The surface this binder covers on its target, a DUF3305 domain-containing protein from Hyphomicrobiales, is a patch of beta strands edged by loops. Phenylalanine, methionine and leucine side chains give it a hydrophobic character, with polar and charged groups alongside.

The target's sequence is: MNADLIIPLAPIGSVVEWSDGNPRPPEHHVATLYHWKRNNGAGLLVRKFGETGQDCPGAAPFFMLRCENDLRTFSTGLAYRFRIASRPKIGSVRIFERNDPAALILHLADDRAAACSWLADNTAFSDAFTVEVTADELAADHVEGRTAA

The starting design, a 64-residue minibinder, is: MSPRQRERRLFERALFAASRYAKTGNEDDLKEAYRLFQELPDGSYTKAEAYHFIQQAIELRRRQ

Computed backbone of the complex, before any changes:
Amino acid sequence: MNADLIIPLAPIGSVVEWSDGNPRPPEHHVATLYHWKRNNGAGLLVRKFGETGQDCPGAAPFFMLRCENDLRTFSTGLAYRFRIASRPKIGSVRIFERNDPAALILHLADDRAAACSWLADNTAFSDAFTVEVTADELAADHVEGRTAA
Amino acid sequence: MSPRQRERRLFERALFAASRYAKTGNEDDLKEAYRLFQELPDGSYTKAEAYHFIQQAIELRRRQ
């Protein structure tokens, strides 16, 4: 799908894939593989901008993926092919870096117990804030974010 | 505002300025994006990603 469909269709915590359509090169083609990995990959959707008119009037929408140790930012005008590989399931727990509208998601835990375990292993995030994914939340996000009827 | 919060705000402002430039071609927004990028800590992931996003915005504009 096009990048402009990620904003309305993918809730925060989804896994999103991007691709330029080229096959993965052999491992011994190091430089080619490096460039391929820049144009083909997956990440956790940590932030979206332009879903509403509140972010910044006149700006094109964009979104951020967390990929291993990197943040990658994608404009909706890019020619990549995008796929929503997974969405947050009911009962999963979003772990935010803090309780603040600008905070990024750090992790999507499978349930409350997994979230507690993750926080115990990641004590540097002392202000971490958790939000459980509910059916009403996902339905509201989809309705408000949809552009295709 | 903590140093991490300030860094995040600078980063987001740089991305918004670059996104405005990509949409409208207003050169003042490109200058603002670079100004904000330069305020980010050297060696930070936010500085590296802001640079890459500014380059994306320039390339998208050239293809228009």

Two binder helices make the contacts. On helix 1, Phe11, Leu15 and Phe16 lie against the target's Met64, Phe62 and Phe49, while Ser19, Arg20 and Lys23 meet the target loop from Cys56 to Ala60. Helix 3 follows the target from Leu71 to Leu78 and also reaches its Arg38.

Each round mutates the best design so far, called the baseline. All structures and outcomes here are computed predictions about the interface, not measurements.

Round 1 combines E12I, S19A and Y45L, and predicted binding comes out weaker than for the baseline. The binder gives up the charge that pairs Glu12 with target Arg47, the Ser19 hydroxyl beside the backbone of target Ala60, and the Tyr45 ring resting on target Leu71. The variant has no reliable pose, and the loss cannot be assigned to any one mutation.

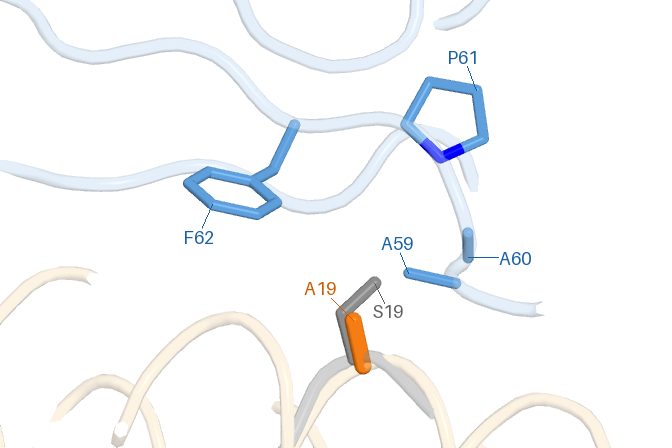
S19A overlaid on the earlier pose, with the old side chain gray, the new one orange, and target residues including Ala60 and Phe62 blue. Here and below, any dashes link polar atoms that lie close in one sampled model; the text follows the consensus of the predictions, so the two can differ.

Once F16Y, T24S and L60N are made in round 2, the binder is expected to grip more loosely. Phe16, which sits against target Phe49, Cys56 and Phe62, gains a hydroxyl, and Leu60, against target Gly77 and Leu78, becomes an amide. Thr24 only grazes target Gly58. Adding polarity at two nonpolar contacts may be the cost, though the new arrangement is uncertain.

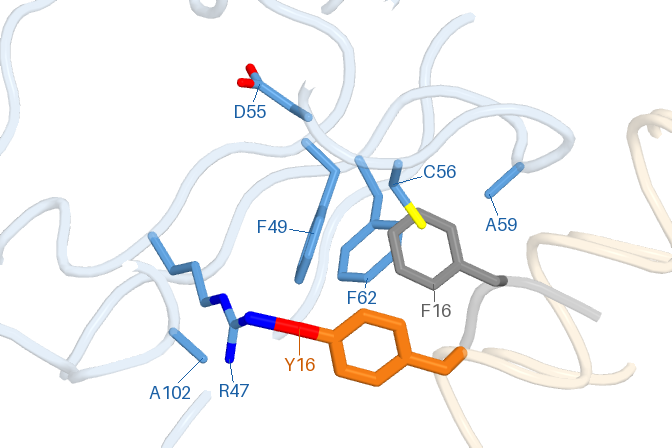
F16Y among target Phe49, Cys56 and Phe62.

Round 3 tries S19Y, and the prediction, in a word, is worse. The binder's Ser19 hydrogen-bonds to the backbone of target Ala60 and nestles against target Phe62. The variant cannot be placed with confidence, but a side chain so close to the target's main chain probably has little room to grow.

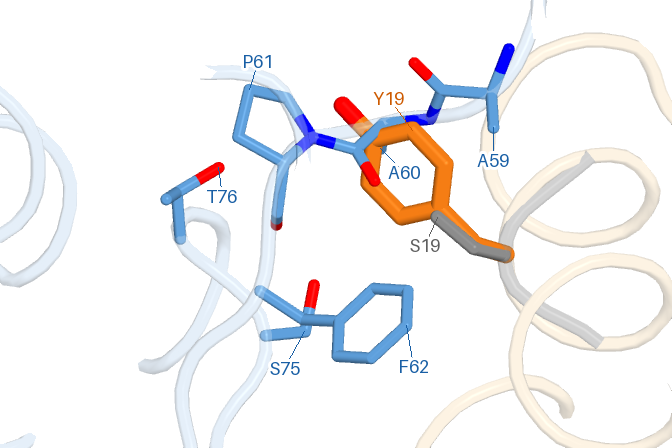
S19Y overlaid on the earlier pose, beside target Ala60, Phe62 and Ser75.

With Q5E applied in round 4, binding is predicted to be maintained. Gln5, early in helix 1, just brushes target Arg98 and Asp100, and glutamate makes no lasting contact. Little is lost or gained, and the starting design remains the baseline.

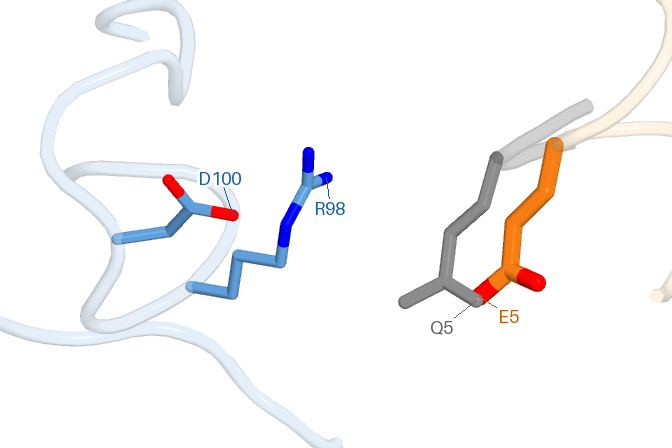
Q5E near target Arg98 and Asp100.

For round 5, E49R with F53L, the direction of predicted binding is downward. On helix 3, Glu49 forms a salt bridge with target Arg38 and bonds to the backbone of target Thr73, while Phe53 covers target Phe62, Thr73 and Ser75. No dependable pose emerges. A positive charge near Arg38, a smaller side chain in place of the ring, or both could be responsible.

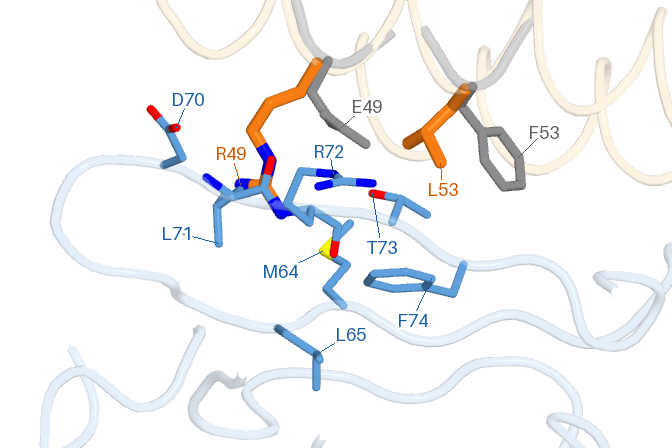
E49R and F53L overlaid on the earlier pose, with target Met64, Leu71, Arg72 and Thr73.

The modelled interface for F16I, in round 6, is likely better than the baseline's. Isoleucine touches the same target residues as phenylalanine did, Phe49, Cys56 and Phe62, so the contacts alone do not explain the gain. A compact, wholly nonpolar side chain may fit here more comfortably than either aromatic ring. F16I is carried forward.

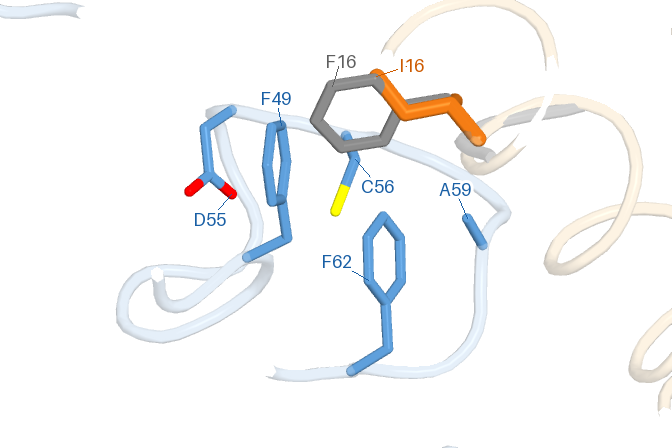
F16I against target Phe49, Cys56 and Phe62.

With A22Q and H52D in round 7, computed binding comes out stronger. Ala22 has no steady partner, whereas the longer glutamine reaches from helix 1 to hydrogen-bond with target Ser75. On helix 3, His52 only skims target Arg38 in the baseline, and aspartate forms a salt bridge with it. Either new polar link could account for the gain, and both mutations join the baseline.

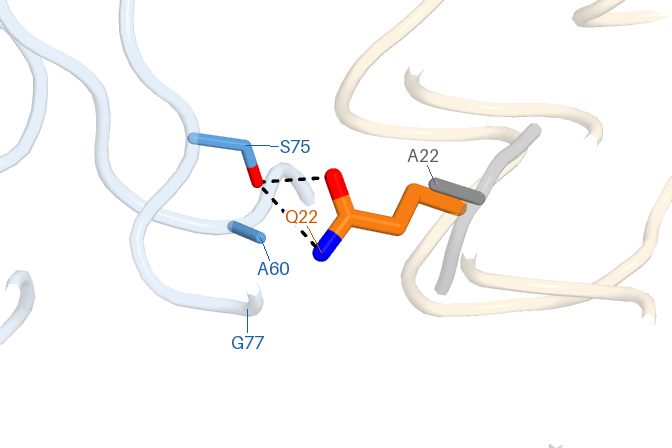
A22Q with target Ala60, Ser75 and Gly77.

Once R8F and E12I are made in round 8, the binder is predicted to hold on about as tightly as before. Arg8 and Glu12 surrender their salt bridges to target Glu97 and Arg47. In exchange, Phe8 lies against target Met64, Leu71 and Leu104, and Ile12 against target Phe49 and Met64. Hydrophobic contact seems to offset the lost charge pairing, and the mutations are not kept.

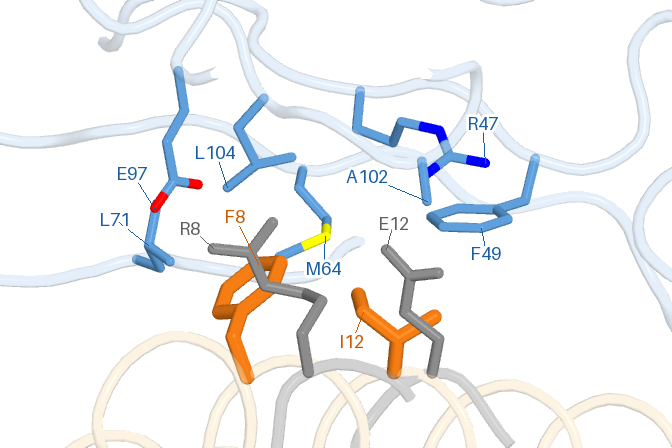
R8F and E12I among target Arg47, Phe49, Met64, Leu71, Glu97 and Leu104.

Round 9 pairs R20F with Q22R, and the short verdict on predicted binding is far worse. Phe20 still lies along the target loop but cannot make Arg20's hydrogen bond to the backbone of target Pro57. Arg22 leans on target Ala60 and drops the bond to target Ser75. The binder's Glu12, Ile16 and Ser19 also lose their packing against target Phe49, Cys56 and Phe62, respectively, which suggests that helix 1 sits differently without those hydrogen bonds.

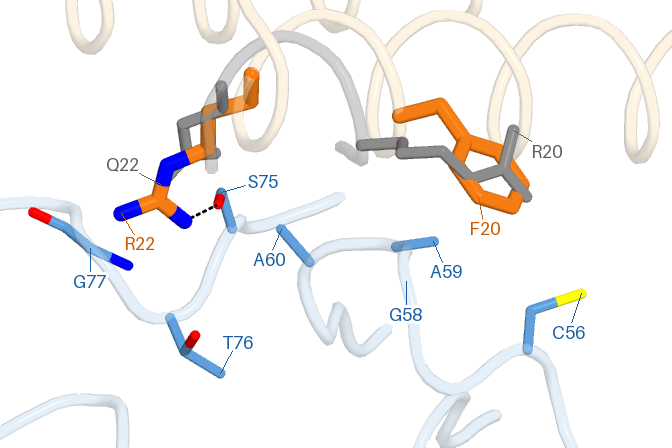
R20F and Q22R beside target Cys56, Gly58, Ala59, Ala60 and Ser75.

With Q5S applied in round 10, modelled binding is essentially unchanged. Serine turns a glancing contact with target Arg98 into a hydrogen bond. A bond at the rim of an interface competes with water, which may be why it adds so little. The baseline keeps Gln5.

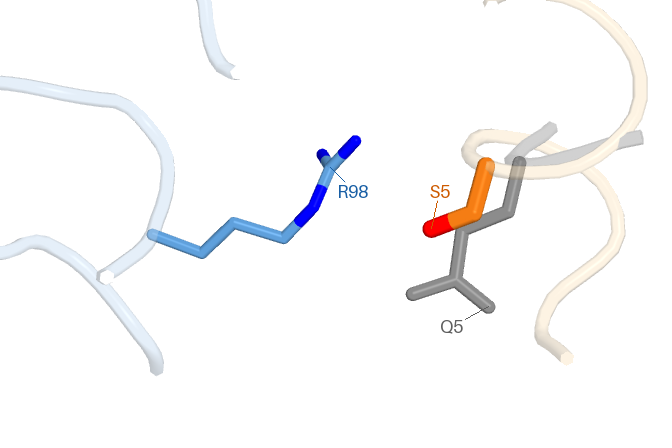
Q5S next to target Arg98.

Round 11 brings F11L and L60F, and predicted binding moves downward. Leu11 scarcely reaches target Met64, on which the phenylalanine rested, and Phe60 keeps target Gly77 but loses Leu78. The binder's Arg20 and Gln56 also lose their hydrogen bonds to the backbone of target Pro57 and Ser75. Both swaps preserve hydrophobicity, so shape appears to matter at one or both sites.

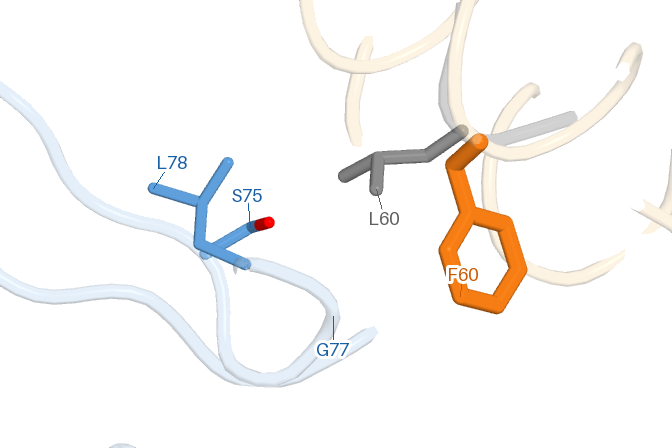
L60F with target Ser75, Gly77 and Leu78.

The computed interface for S19L, R20W and L60N, in round 12, is likely far worse than the baseline's. The side chains of Ser19 and Arg20 bond to the target loop's backbone at Ala60 and Pro57, and both give way to bulky hydrophobic groups. Leu60, against target Leu78, turns polar. With no trustworthy pose, crowding at binder position 19 is only an inference, though it agrees with S19Y.

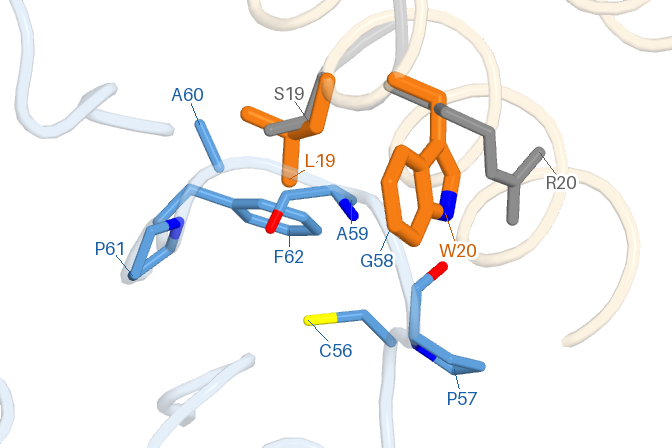
S19L and R20W overlaid on the earlier pose, along target Cys56 through Phe62.

With L15E, R20L and E49M in round 13, predicted binding comes out far weaker. L15E puts a carboxylate where leucine covered target Phe62, and burying an unpaired charge is usually costly. The other mutations remove the groups with which Arg20 bonds to target Pro57 and Glu49 to target Thr73. The variant's position on the target is unresolved, and the effects cannot be separated.

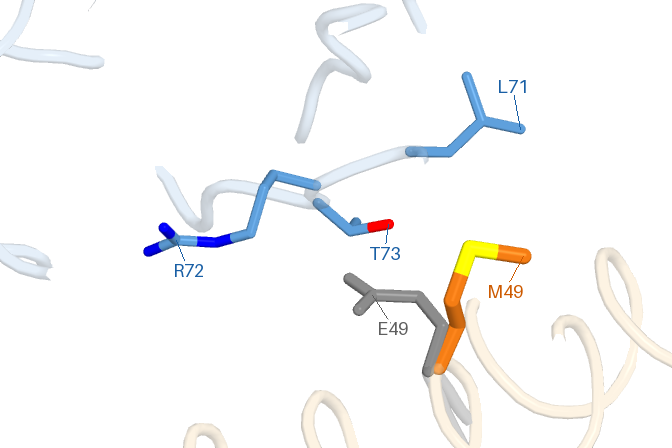
E49M overlaid on the earlier pose, beside target Leu71, Arg72 and Thr73.

Once Q56Y is made in round 14, the binder is expected to grip far more loosely. Gln56, on helix 3, hydrogen-bonds to the backbone of target Thr73 and Ser75 and rests against target Leu78. Its amide offers a donor and an acceptor side by side, which suits exposed strand backbone. Tyrosine yields no convincing pose, presumably because its rigid ring cannot reproduce that geometry.

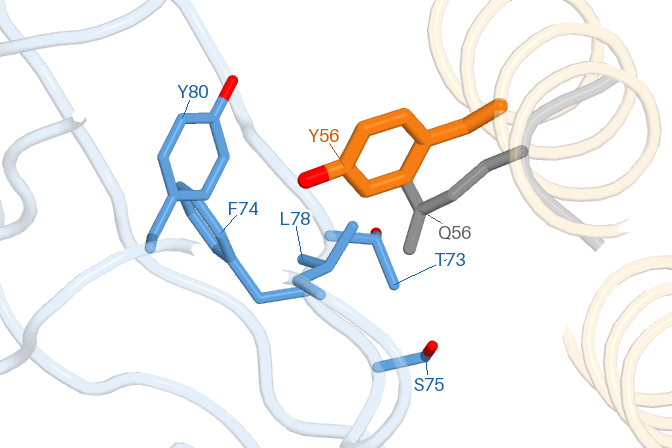
Q56Y near target Thr73, Phe74, Ser75 and Leu78.

Round 15 makes S19A and Y45L, and the one-word prediction is better. Ala19 loses the hydroxyl's hydrogen bond but keeps a backbone-to-backbone bond with target Ala60, and tucks against target Ala59, Ala60 and Phe62. Leu45 leaves target Leu71 and only grazes target Asn69. The snug alanine is a plausible source of the gain, although neither mutation is tested alone. Both are carried forward. The same pair fared worse alongside E12I in round 1, so either that mutation or the earlier background makes the difference.

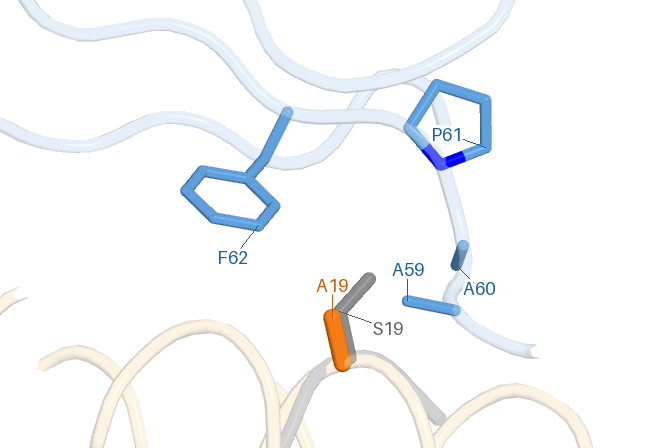
S19A against target Ala59, Ala60 and Phe62.

With F11I and Q56N applied in round 16, binding is predicted to be greatly reduced. Neither new side chain holds a steady contact: Ile11 loses target Met64, and Asn56 loses target Leu78 and the backbone bonds to target Thr73 and Ser75. The binder's Glu49 also loses packing and a backbone bond along that strand. Asparagine carries the same amide as glutamine on a chain one carbon shorter, so reach may matter as much as chemistry.

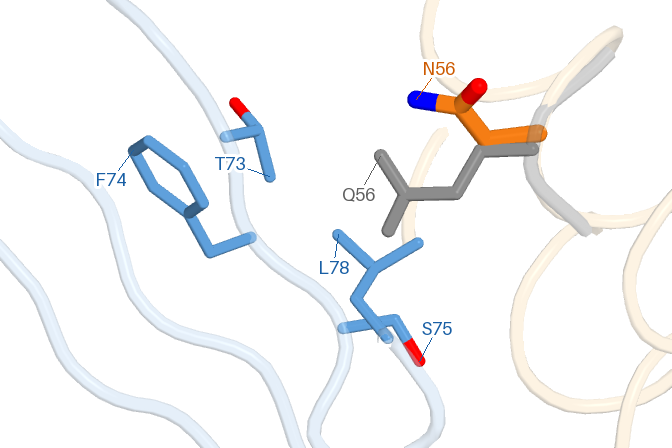
Q56N with target Thr73, Ser75 and Leu78.

For round 17, F11L with A19F, expected binding heads sharply downward. The ring that meets target Met64 is removed, and a ring is added where Ala19 fits closely between the target loop and Phe62. No pose is secure enough to show the result, but tyrosine, leucine and phenylalanine at binder position 19 have now all accompanied losses, consistent with a cramped site.

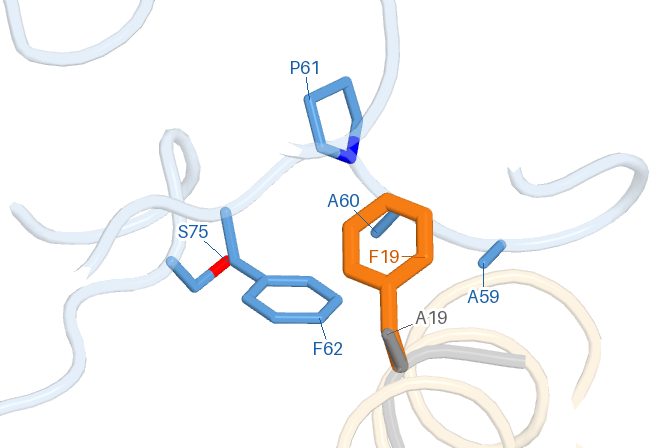
A19F overlaid on the earlier pose, beside target Ala59, Ala60 and Phe62.

The modelled interface for R8H, T46E and E49A, in round 18, is likely far better than the baseline's. Arg8 pairs with target Glu97 but also sits close to the positive target Arg98. His8 instead hydrogen-bonds to Arg98 and fits against it and target Ala102 and Leu104, while the binder's Arg4 takes over the salt bridge to Glu97.

On helix 3, Glu46 gains a contact with target Leu71 that threonine lacked, despite approaching the like charge of target Glu97. Ala49 keeps Leu71 but gives up target Arg72 and Thr73. Relieving repulsion while retaining a salt bridge is an attractive explanation, but the credit belongs to the set, and all three enter the baseline.

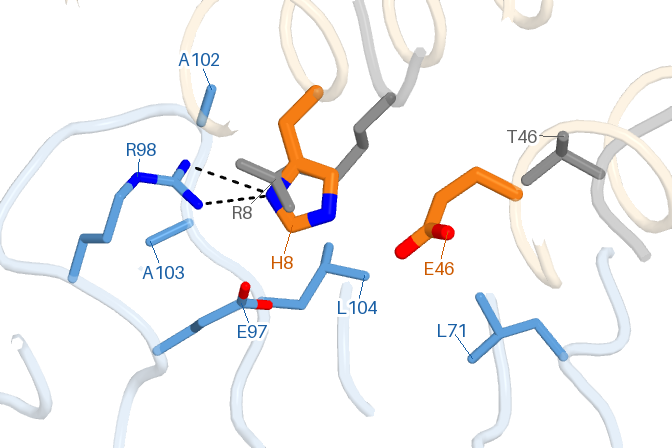
R8H and T46E among target Leu71, Glu97, Arg98, Ala102 and Leu104.

With Q22F in round 19, predicted binding comes out about equal to the baseline's. The glutamine's hydrogen bond to target Ser75 is replaced by a ring lying across target Ala60, Ser75 and Gly77. Broader packing apparently makes up for the bond without surpassing it, so Gln22 stays.

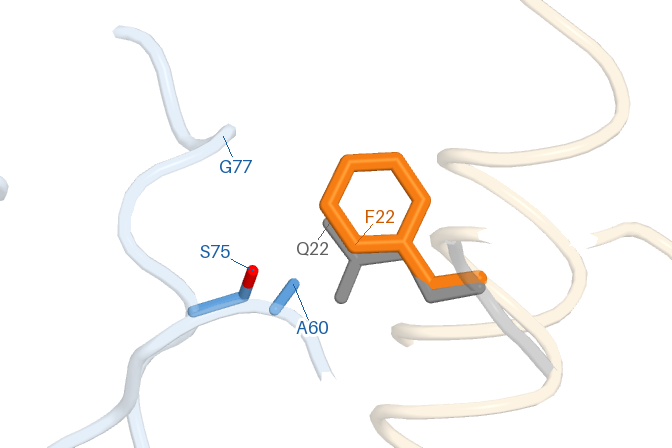
Q22F beside target Ala60, Ser75 and Gly77.

The best design overall is the one from round 18, which carries R8H, F16I, S19A, A22Q, Y45L, T46E, E49A and H52D. Its interface is modelled with confidence, and it is predicted to bind far better than the starting design.

Its sequence is: MSPRQREHRLFERALIAAARYQKTGNEDDLKEAYRLFQELPDGSLEKAAAYDFIQQAIELRRRQ

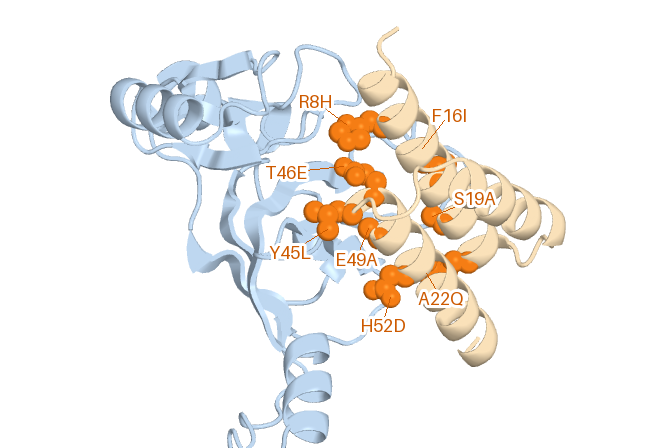
The whole final complex, with the target pale blue, the binder pale orange, and side chains that differ from the start as orange spheres.

Against this target, the predictions favor a closely fitted hydrophobic center. The binder's Phe11 covers target Met64 and Leu71, and its Leu15, Ile16 and Phe53 gather around target Phe62, with isoleucine preferred to phenylalanine at position 16. Binder position 19 does best small, as alanine or serine, where helix 1 meets the backbone of target Ala60. Leu60 covers target Gly77 and Leu78. Every variant that replaces binder Phe11, Leu15, Phe53 or Leu60 fares worse, though always with other mutations present.

Around that center, the predictions favor polar groups with the reach and charge to meet their partners. Gln56, bonded to the backbone of target Thr73 and Ser75, is the clearest case. The best design also sets Asp52 against target Arg38, Glu12 against target Arg47, Arg4 against target Glu97 and His8 beside target Arg98, and keeps Arg20 along the target loop. There is more freedom at binder position 5, at position 22, which accepts either a hydrogen-bonding amide or an aromatic ring, and at position 49, where alanine can suffice. The changes to avoid are bulk at position 19, a shorter or aromatic side chain at position 56, added polarity on the hydrophobic contacts, and probably positive charge facing the target's arginines.